Designing a minibinder against a glyoxalase, one mutant at a time

Our target is a glyoxalase from Planctomycetia, and the sequence shown may be just one domain of it.

Target sequence: MQRREMLLTPFGLLAATAIGEQTLAALVDGDKDKKEYLIKECGLTYDHLGIPTDQEMKWDTYLDNLKIHIQEYENDPFGIEWMKFESGCPLPEIIQKRPHVAFVVNDIEKAAKGFEMLVPISEPRPGMKTCFIVHKGIGIEFVVRAK

Starting minibinder: SERAREQIRSLRSALRALDNRIRPLERRIAGGDASPEERETLKSLRTIKSIARDFLRDVEAEA

In silico complex, binder last:
Amino acid sequence: MQRREMLLTPFGLLAATAIGEQTLAALVDGDKDKKEYLIKECGLTYDHLGIPTDQEMKWDTYLDNLKIHIQEYENDPFGIEWMKFESGCPLPEIIQKRPHVAFVVNDIEKAAKGFEMLVPISEPRPGMKTCFIVHKGIGIEFVVRAK
Amino acid sequence: SERAREQIRSLRSALRALDNRIRPLERRIAGGDASPEERETLKSLRTIKSIARDFLRDVEAEA
Repeated sequence: MQRREMLLTPFGLLAATAIGEQTLAALVDGDKDKKEYLIKECGLTYDHLGIPTDQEMKWDTYLDNLKIHIQEYENDPFGIEWMKFESGCPLPEIIQKRPHVAFVVNDIEKAAKGFEMLVPISEPRPGMKTCFIVHKGIGIEFVVRAK
Repeated sequence: SERAREQIRSLRSALRALDNRIRPLERRIAGGDASPEERETLKSLRTIKSIARDFLRDVEAEA
């Protein structure tokens, strides 16, 4: 009862659930098949790299609700979204302290299915839906933009 | 395709930017000067680099 049931009670159930959810999300099999599903069925396309910074720079945008100064990746020579978080930002510490990578998808709910949700689907800007999932200890952002 | 070429350019730029942040942290770790927070930052950067490289490989194979 001890070893297997302890792995299956609080932490083990979460680990087994995460493994089961990843298997379910791969309507094909394995991590390779999940990537192919994201690319072929969800239209996974690289969008940007987001990096937190404490350095001052010319900020393009201030997201008042989130307390984030942004230098937009379109204006950066390397396509980096630079972010400075003010006190009171409601986002998880992982998003505020660590870099993230973002992908455009054609269906955010479909792409996020089977992953651990870090930031729920929201619309931080008009016409832009995003969420963050957790993958290997970092945030992956899925983005859908209105036409 | 043009979409694939755009992704390849963006991913290669991101990989260069990642290396520019990774290499200094690796030097600090090798010198015994890195804090626990710096070690976690390096781990995060390497994870993102691995993801970006794997995706780049897939885009190049489809091209």

Every structure and every binding change I describe is computed by a prediction model; nothing here has been measured in the lab.

Our first mutant carries three mutations in the starting design: Ser10 to Lys and Leu11 to Val on the binder's helix 1, and Thr41 to Asn on helix 2. Together they are predicted to be strongly beneficial, and this becomes the working design. The starting design gives no reliable modelled complex, so there are no earlier contacts to compare. In the mutant, Lys10 and Val11 both rest against the target's Tyr46, while Asn41 only grazes the target's Lys97, Arg98 and Pro99. A plausible reason is that Tyr46 offers a broad aromatic surface for side chains to lie on, but we can't divide the credit among the three.

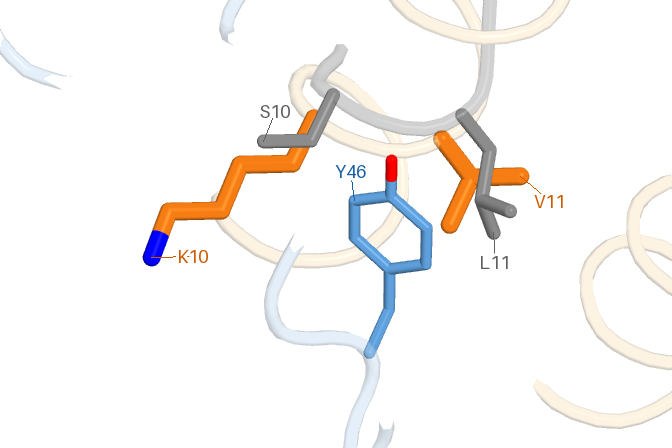
Close-up of Ser10 to Lys and Leu11 to Val, with the old side chains in gray, the new ones in orange and the target's Tyr46 in blue. The close-ups each come from a single predicted structure, whose polar contacts are dashed; the discussion ignores those that don't recur across predictions.

Next comes a single mutation on helix 1, Arg21 to Gln. Predicted affinity rises, and the mutation is carried forward. Arg21 lies against the target's Ile51 and Trp82; Gln21 keeps Ile51 and gives up Trp82. So the gain comes despite a smaller contact. Perhaps an uncharged side chain is simply more at ease beside these two hydrophobic residues.

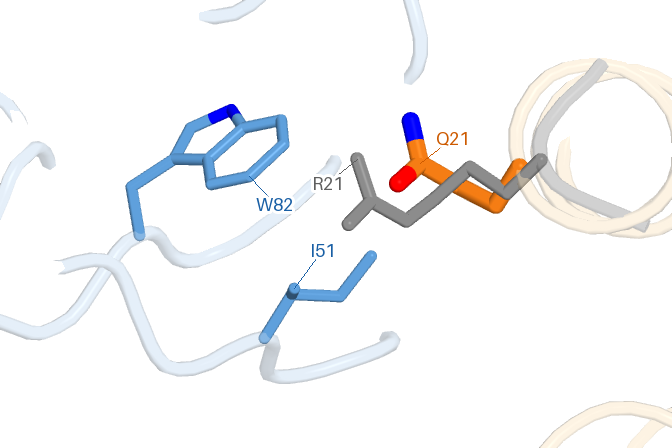
Close-up of Arg21 to Gln, with the target's Ile51 and Trp82.

Now we change Leu18 to Ser on helix 1 and Glu62 to Asn near the end of helix 2. This pair is predicted to be deleterious, so the working design stays as it is. Leu18 sits snugly on the target's Leu49, and Ser18 makes only slight contact there. Glu62 brushes the target's Ile39 and Lys40, and Asn62 has no lasting contact. Binder Asp58 does settle against the target's Lys35, without rescuing the prediction. The likelier cost is at Leu49, where a small polar serine replaces a greasy leucine, though the two mutations are not tested apart.

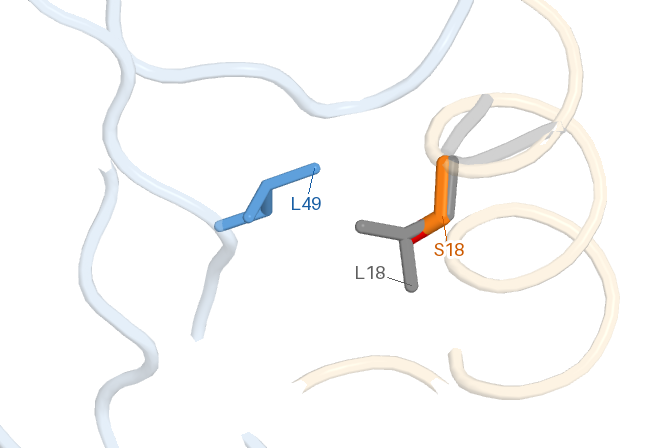
Close-up of Leu18 to Ser, with the target's Leu49.

The next mutant combines Ala17 to Gly on helix 1 with Thr47 to Ile on helix 2. It is predicted to be beneficial and becomes the working design. Gly17 touches the target's Phe78 and Ile80 more lightly than Ala17 does. Ile47 keeps Thr47's contact with the target's Ile138 and adds Lys136. Elsewhere, binder Arg16 now leans on Phe78, and Gln21 regains Trp82. A larger hydrophobic side chain beside Ile138 may well help, but the glycine comes along with it, so the credit is shared.

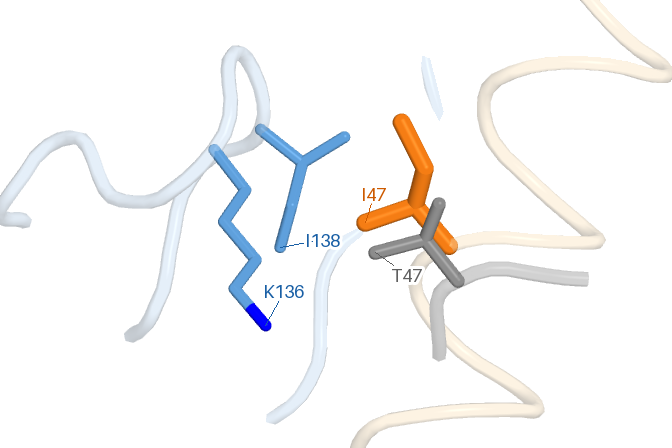
Close-up of Thr47 to Ile, with the target's Lys136 and Ile138.

Here are three at once: Ala14 to Ser and Gly17 to Asp on helix 1, and Ile47 to Leu on helix 2. Predicted affinity falls sharply, and we keep the working design. Before the change, Ala14 rests on the target's Tyr46, Gly17 skims Phe78 and Ile80, and Ile47 covers Lys136 and Ile138. Afterwards the model no longer places the binder with confidence, so there are no new contacts to read. A charged aspartate facing Phe78 and Ile80 is one suspect, but any of the three could be responsible.

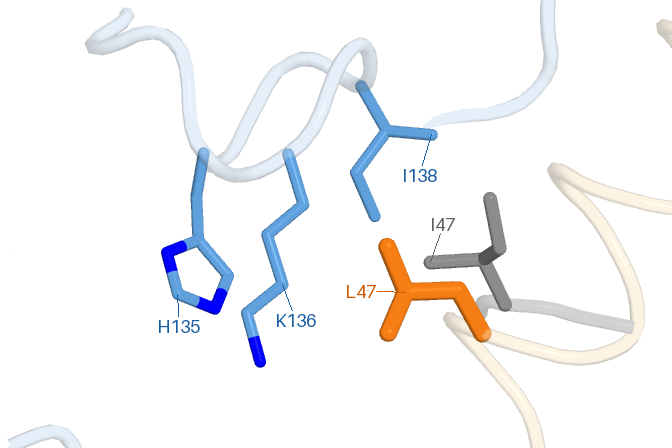
Close-up of Ile47 to Leu, with the target's His135, Lys136 and Ile138.

On helix 2, we now try Glu40 to Ala together with Ala61 to Lys. The pair is predicted to be neutral, and the working design is unchanged. Glu40 makes light contact with the target's Arg98, and so does Ala40. Position 61 has no stable contact with the target either before or after. With so little altered at the interface, a flat result is no surprise.

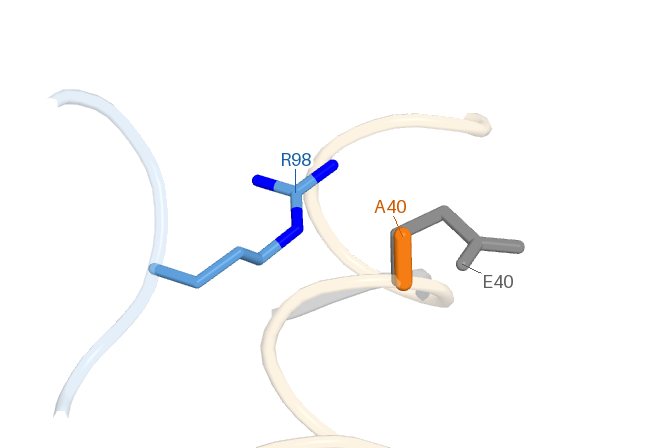
Close-up of Glu40 to Ala, with the target's Arg98.

What about larger side chains: Ala14 to Ile on helix 1 and Glu40 to Trp on helix 2? This mutant is predicted to be strongly deleterious and is set aside. Yet its contacts look richer. Ile14 keeps Tyr46 and adds the target's Leu49 and Gly79, Trp40 lies more fully on Arg98, and binder Lys10 gains a hydrogen bond to the backbone of Tyr46. The contacts don't explain the drop. Crowding from the added bulk is possible, but that is a guess.

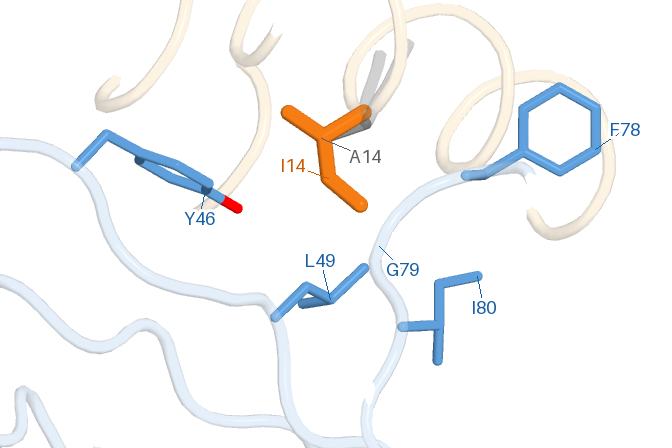
Close-up of Ala14 to Ile, with the target's Tyr46, Leu49, Phe78, Gly79 and Ile80.

Two neighbors on helix 2 come next, Ser44 to Arg and Leu45 to Lys. Predicted affinity drops by a wide margin, and the working design stands. Ser44 and Leu45 both rest on the target's Pro99. Arg44 reaches Arg98, Pro99 and Ile138, while Lys45 only skims Ile51 and Pro99. Binder Glu37 loses its salt bridge with Arg98, and Ala14 trades its contact with Tyr46 for a backbone-to-backbone hydrogen bond with Phe78. Ser13 also gains a hydrogen bond to Phe78's backbone. The likeliest trouble is positive charge brought up to a positively charged arginine.

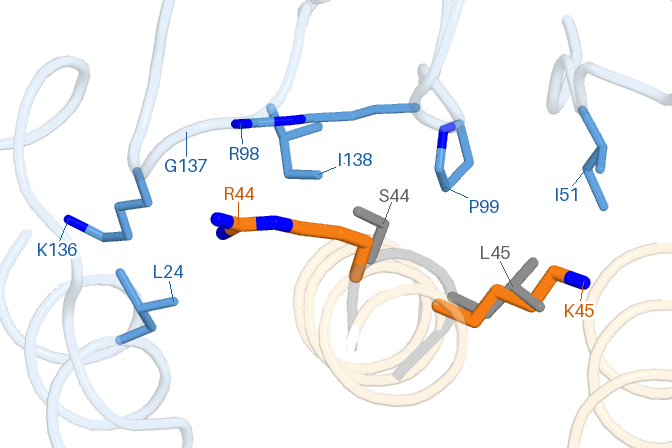
Close-up of Ser44 to Arg and Leu45 to Lys, with the target's Leu24, Ile51, Arg98, Pro99, Lys136, Gly137 and Ile138.

Another triple: Arg16 to Ser on helix 1, then Ile48 to Arg and Asp58 to Lys on helix 2. It is predicted to be strongly deleterious and is not kept. In the working design, Arg16 lies on the target's Phe78, Ile48 nestles against Pro99, His100 and Ile138, and Asp58 touches Ile39 while forming a salt bridge with Lys35. The mutant has no trustworthy modelled pose. Putting a charge where Ile48 meets largely hydrophobic neighbors is a reasonable suspect, not a proven one.

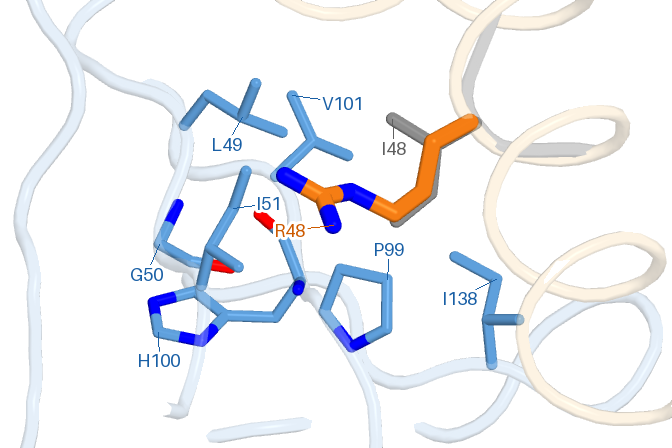
Close-up of Ile48 to Arg, with the mutant laid onto the earlier design's pose and the target's Leu49, Gly50, Ile51, Pro99, His100, Val101 and Ile138 drawn.

We stay on helix 2 for Ser44 to Asn, Ile51 to Val and Glu62 to Gln. The prediction is neutral, so the working design carries on. Asn44 keeps Pro99 and adds Arg98 and Ile138. Ile51 rests on the target's Phe103, whereas Val51 rests on Leu27. Gln62 brushes Ile39 just as Glu62 does. The salt bridge to Arg98 passes from binder Glu37 to Glu40, and Ala14 again swaps Tyr46 for a backbone hydrogen bond with Phe78, whose backbone also accepts company from Ser13's side chain. These mutations are all mild in character, which may be why little changes overall.

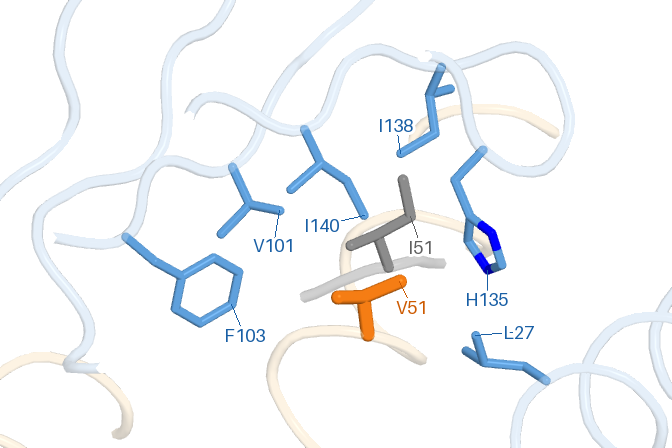
Close-up of Ile51 to Val, with the target's Leu27, Val101, Phe103, His135, Ile138 and Ile140.

Now Gln7 to Met and Val11 to Arg on helix 1, with Ile51 to Gln on helix 2. Predicted affinity collapses, and the working design remains. There, Gln7 lies along the target's Thr45 and Tyr46 and hydrogen-bonds to Tyr46's backbone, Val11 rests on Tyr46, and Ile51 meets Phe103. The mutant gives no dependable pose. A polar glutamine in place of Ile51 beside Phe103 could hurt, but the three mutations can't be separated.

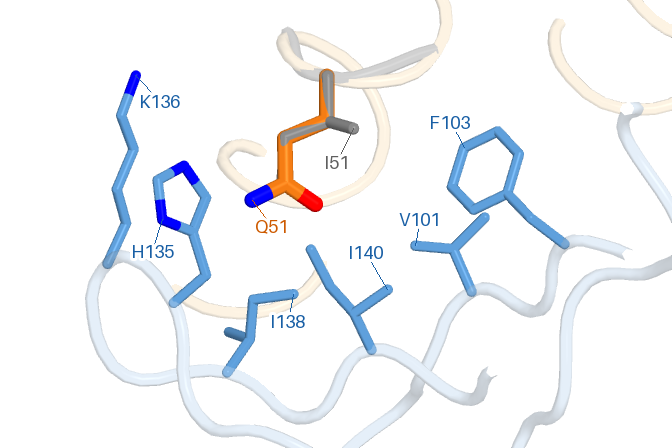
Close-up of Ile51 to Gln, with the mutant laid onto the earlier design's pose and the target's Val101, Phe103, His135, Lys136, Ile138 and Ile140 drawn.

Glu40 to Ala returns, this time alone. It is predicted to be neutral, and the working design keeps its glutamate. Both side chains only graze the target's Arg98. Since nothing else changes, we can say that the negative charge at position 40 isn't essential in the model, perhaps because Glu37 already pairs with Arg98.

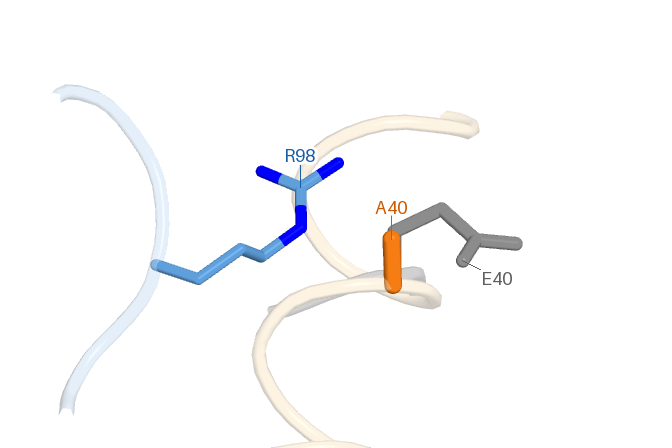
Close-up of Glu40 to Ala as a single mutation, with the target's Arg98.

The next triple is Ser13 to Lys on helix 1, with Glu37 to Asp and Leu45 to Phe on helix 2. It is predicted to be beneficial, and all three enter the working design. Ser13 only brushes the target's Pro77 and Phe78, while Lys13 lies firmly on both. Asp37 keeps the salt bridge with Arg98. Phe45 holds Pro99 and adds Ile51, although Gln21 loses Trp82 again. Larger side chains at 13 and 45 cover more of the target, which plausibly helps, but the gain belongs to the set.

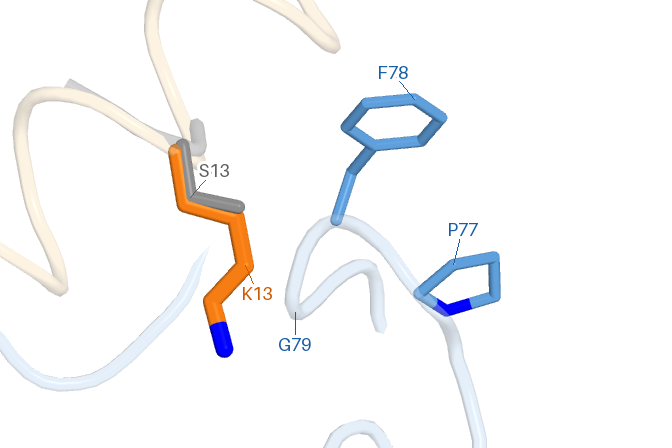
Close-up of Ser13 to Lys, with the target's Pro77, Phe78 and Gly79.

On helix 2, we combine Glu40 to Gln, Asp54 to Gly and Asp58 to Lys. The outcome is predicted to be neutral, and the working design holds. Gln40 stays on Arg98, as Glu40 does, and position 54 barely meets Lys35 either way. Asp58 pairs with the target's Lys35; Lys58 pairs with Glu36 instead, and both touch Ile39. Binder Phe55 also gains Ile39. One salt bridge replacing another may explain the balance.

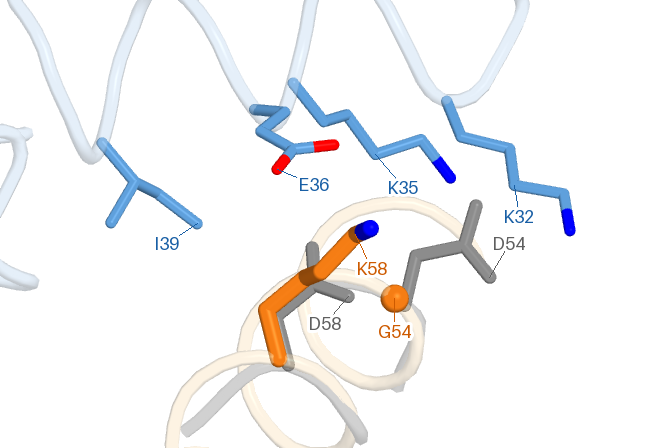
Close-up of Asp58 to Lys and Asp54 to Gly, with the target's Lys32, Lys35, Glu36 and Ile39.

Back on helix 1, Lys13 to Leu is tested alone. It is predicted to be neutral, so the working design keeps lysine. Lys13 covers Pro77 and Phe78; Leu13 covers only Phe78. Both side chains have a long hydrocarbon portion, so the charge itself may matter little here.

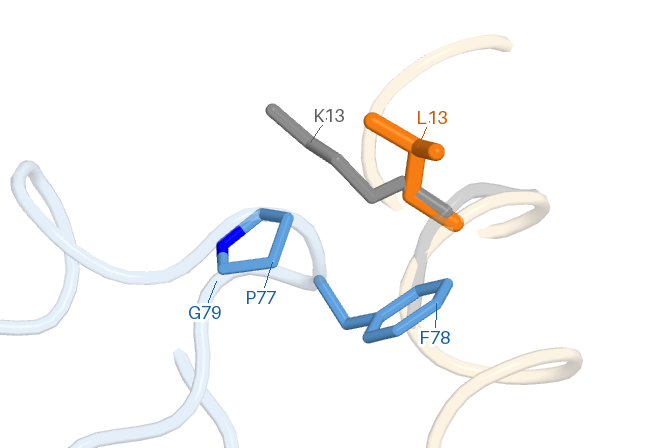
Close-up of Lys13 to Leu, with the target's Pro77, Phe78 and Gly79.

This mutant takes Gln7 to His and Lys10 to His on helix 1, and Glu40 to Lys on helix 2. Predicted affinity falls, and the working design stays put. His7 still rests on Thr45 and Tyr46 but loses the hydrogen bond to Tyr46's backbone. His10 stays on Tyr46 and gains one to Asp47's backbone. Lys40 lies on Arg98, placing like charges together. That repulsion is a fair suspect, since alanine and glutamine at 40 appear in neutral mutants, but the histidines may contribute.

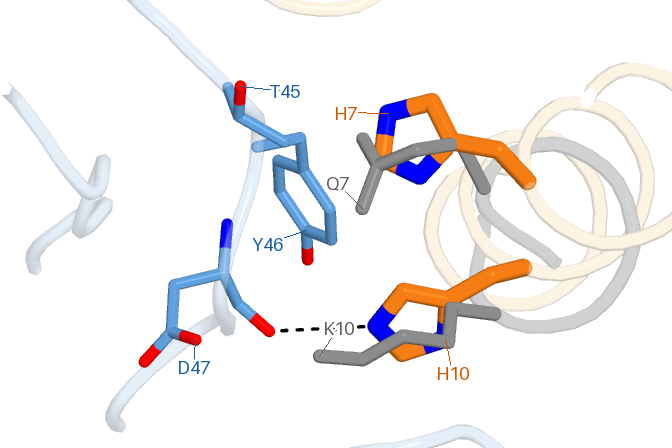
Close-up of Lys10 to His and Gln7 to His, with the target's Thr45, Tyr46 and Asp47.

So the best design overall is the mutant that brought in Lys13, Asp37 and Phe45. It is predicted to be far better than the starting design, with a confident modelled interface.

Final design: SERAREQIRKVRKALRGLDNQIRPLERRIAGGDASPDERENLKSFRIIKSIARDFLRDVEAEA

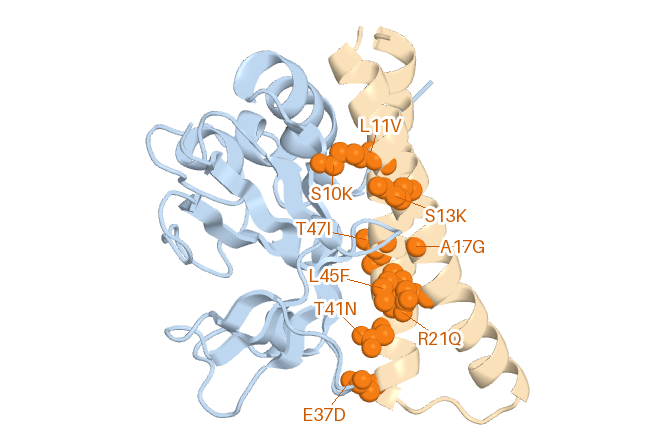
The whole final complex, with the target in pale blue, the binder in pale orange and the side chains that differ from the start as orange spheres.

What does this target want from a binder? On helix 1, the predictions favor Gln7, Lys10, Val11 and a small Ala14 around Tyr46, a side chain with some length at 13 over Phe78, Leu18 on Leu49, and uncharged Gln21 rather than arginine by Ile51. On helix 2, they favor hydrophobic side chains: Phe45 on Ile51 and Pro99, Ile47 and Ile48 around Ile138, Ile51 on Phe103, with valine tolerated, and Phe55 across Leu44, Thr45, Tyr46 and Phe103. Arg98 suits an acidic partner at 37, while Asn41 hydrogen-bonds to it. Position 40 is forgiving of alanine and glutamine, and 58 seems to accept either charge, given Lys35 and Glu36 nearby.

As for what to avoid, the predictions speak against adding positive charge near Arg98, at 40 or 44, and against polar or charged replacements at 18, 45, 48 and 51. Bulk at 14 and aspartate at 17 also look risky. Most of these warnings come from mutants with several mutations, so treat them as leads to test one at a time.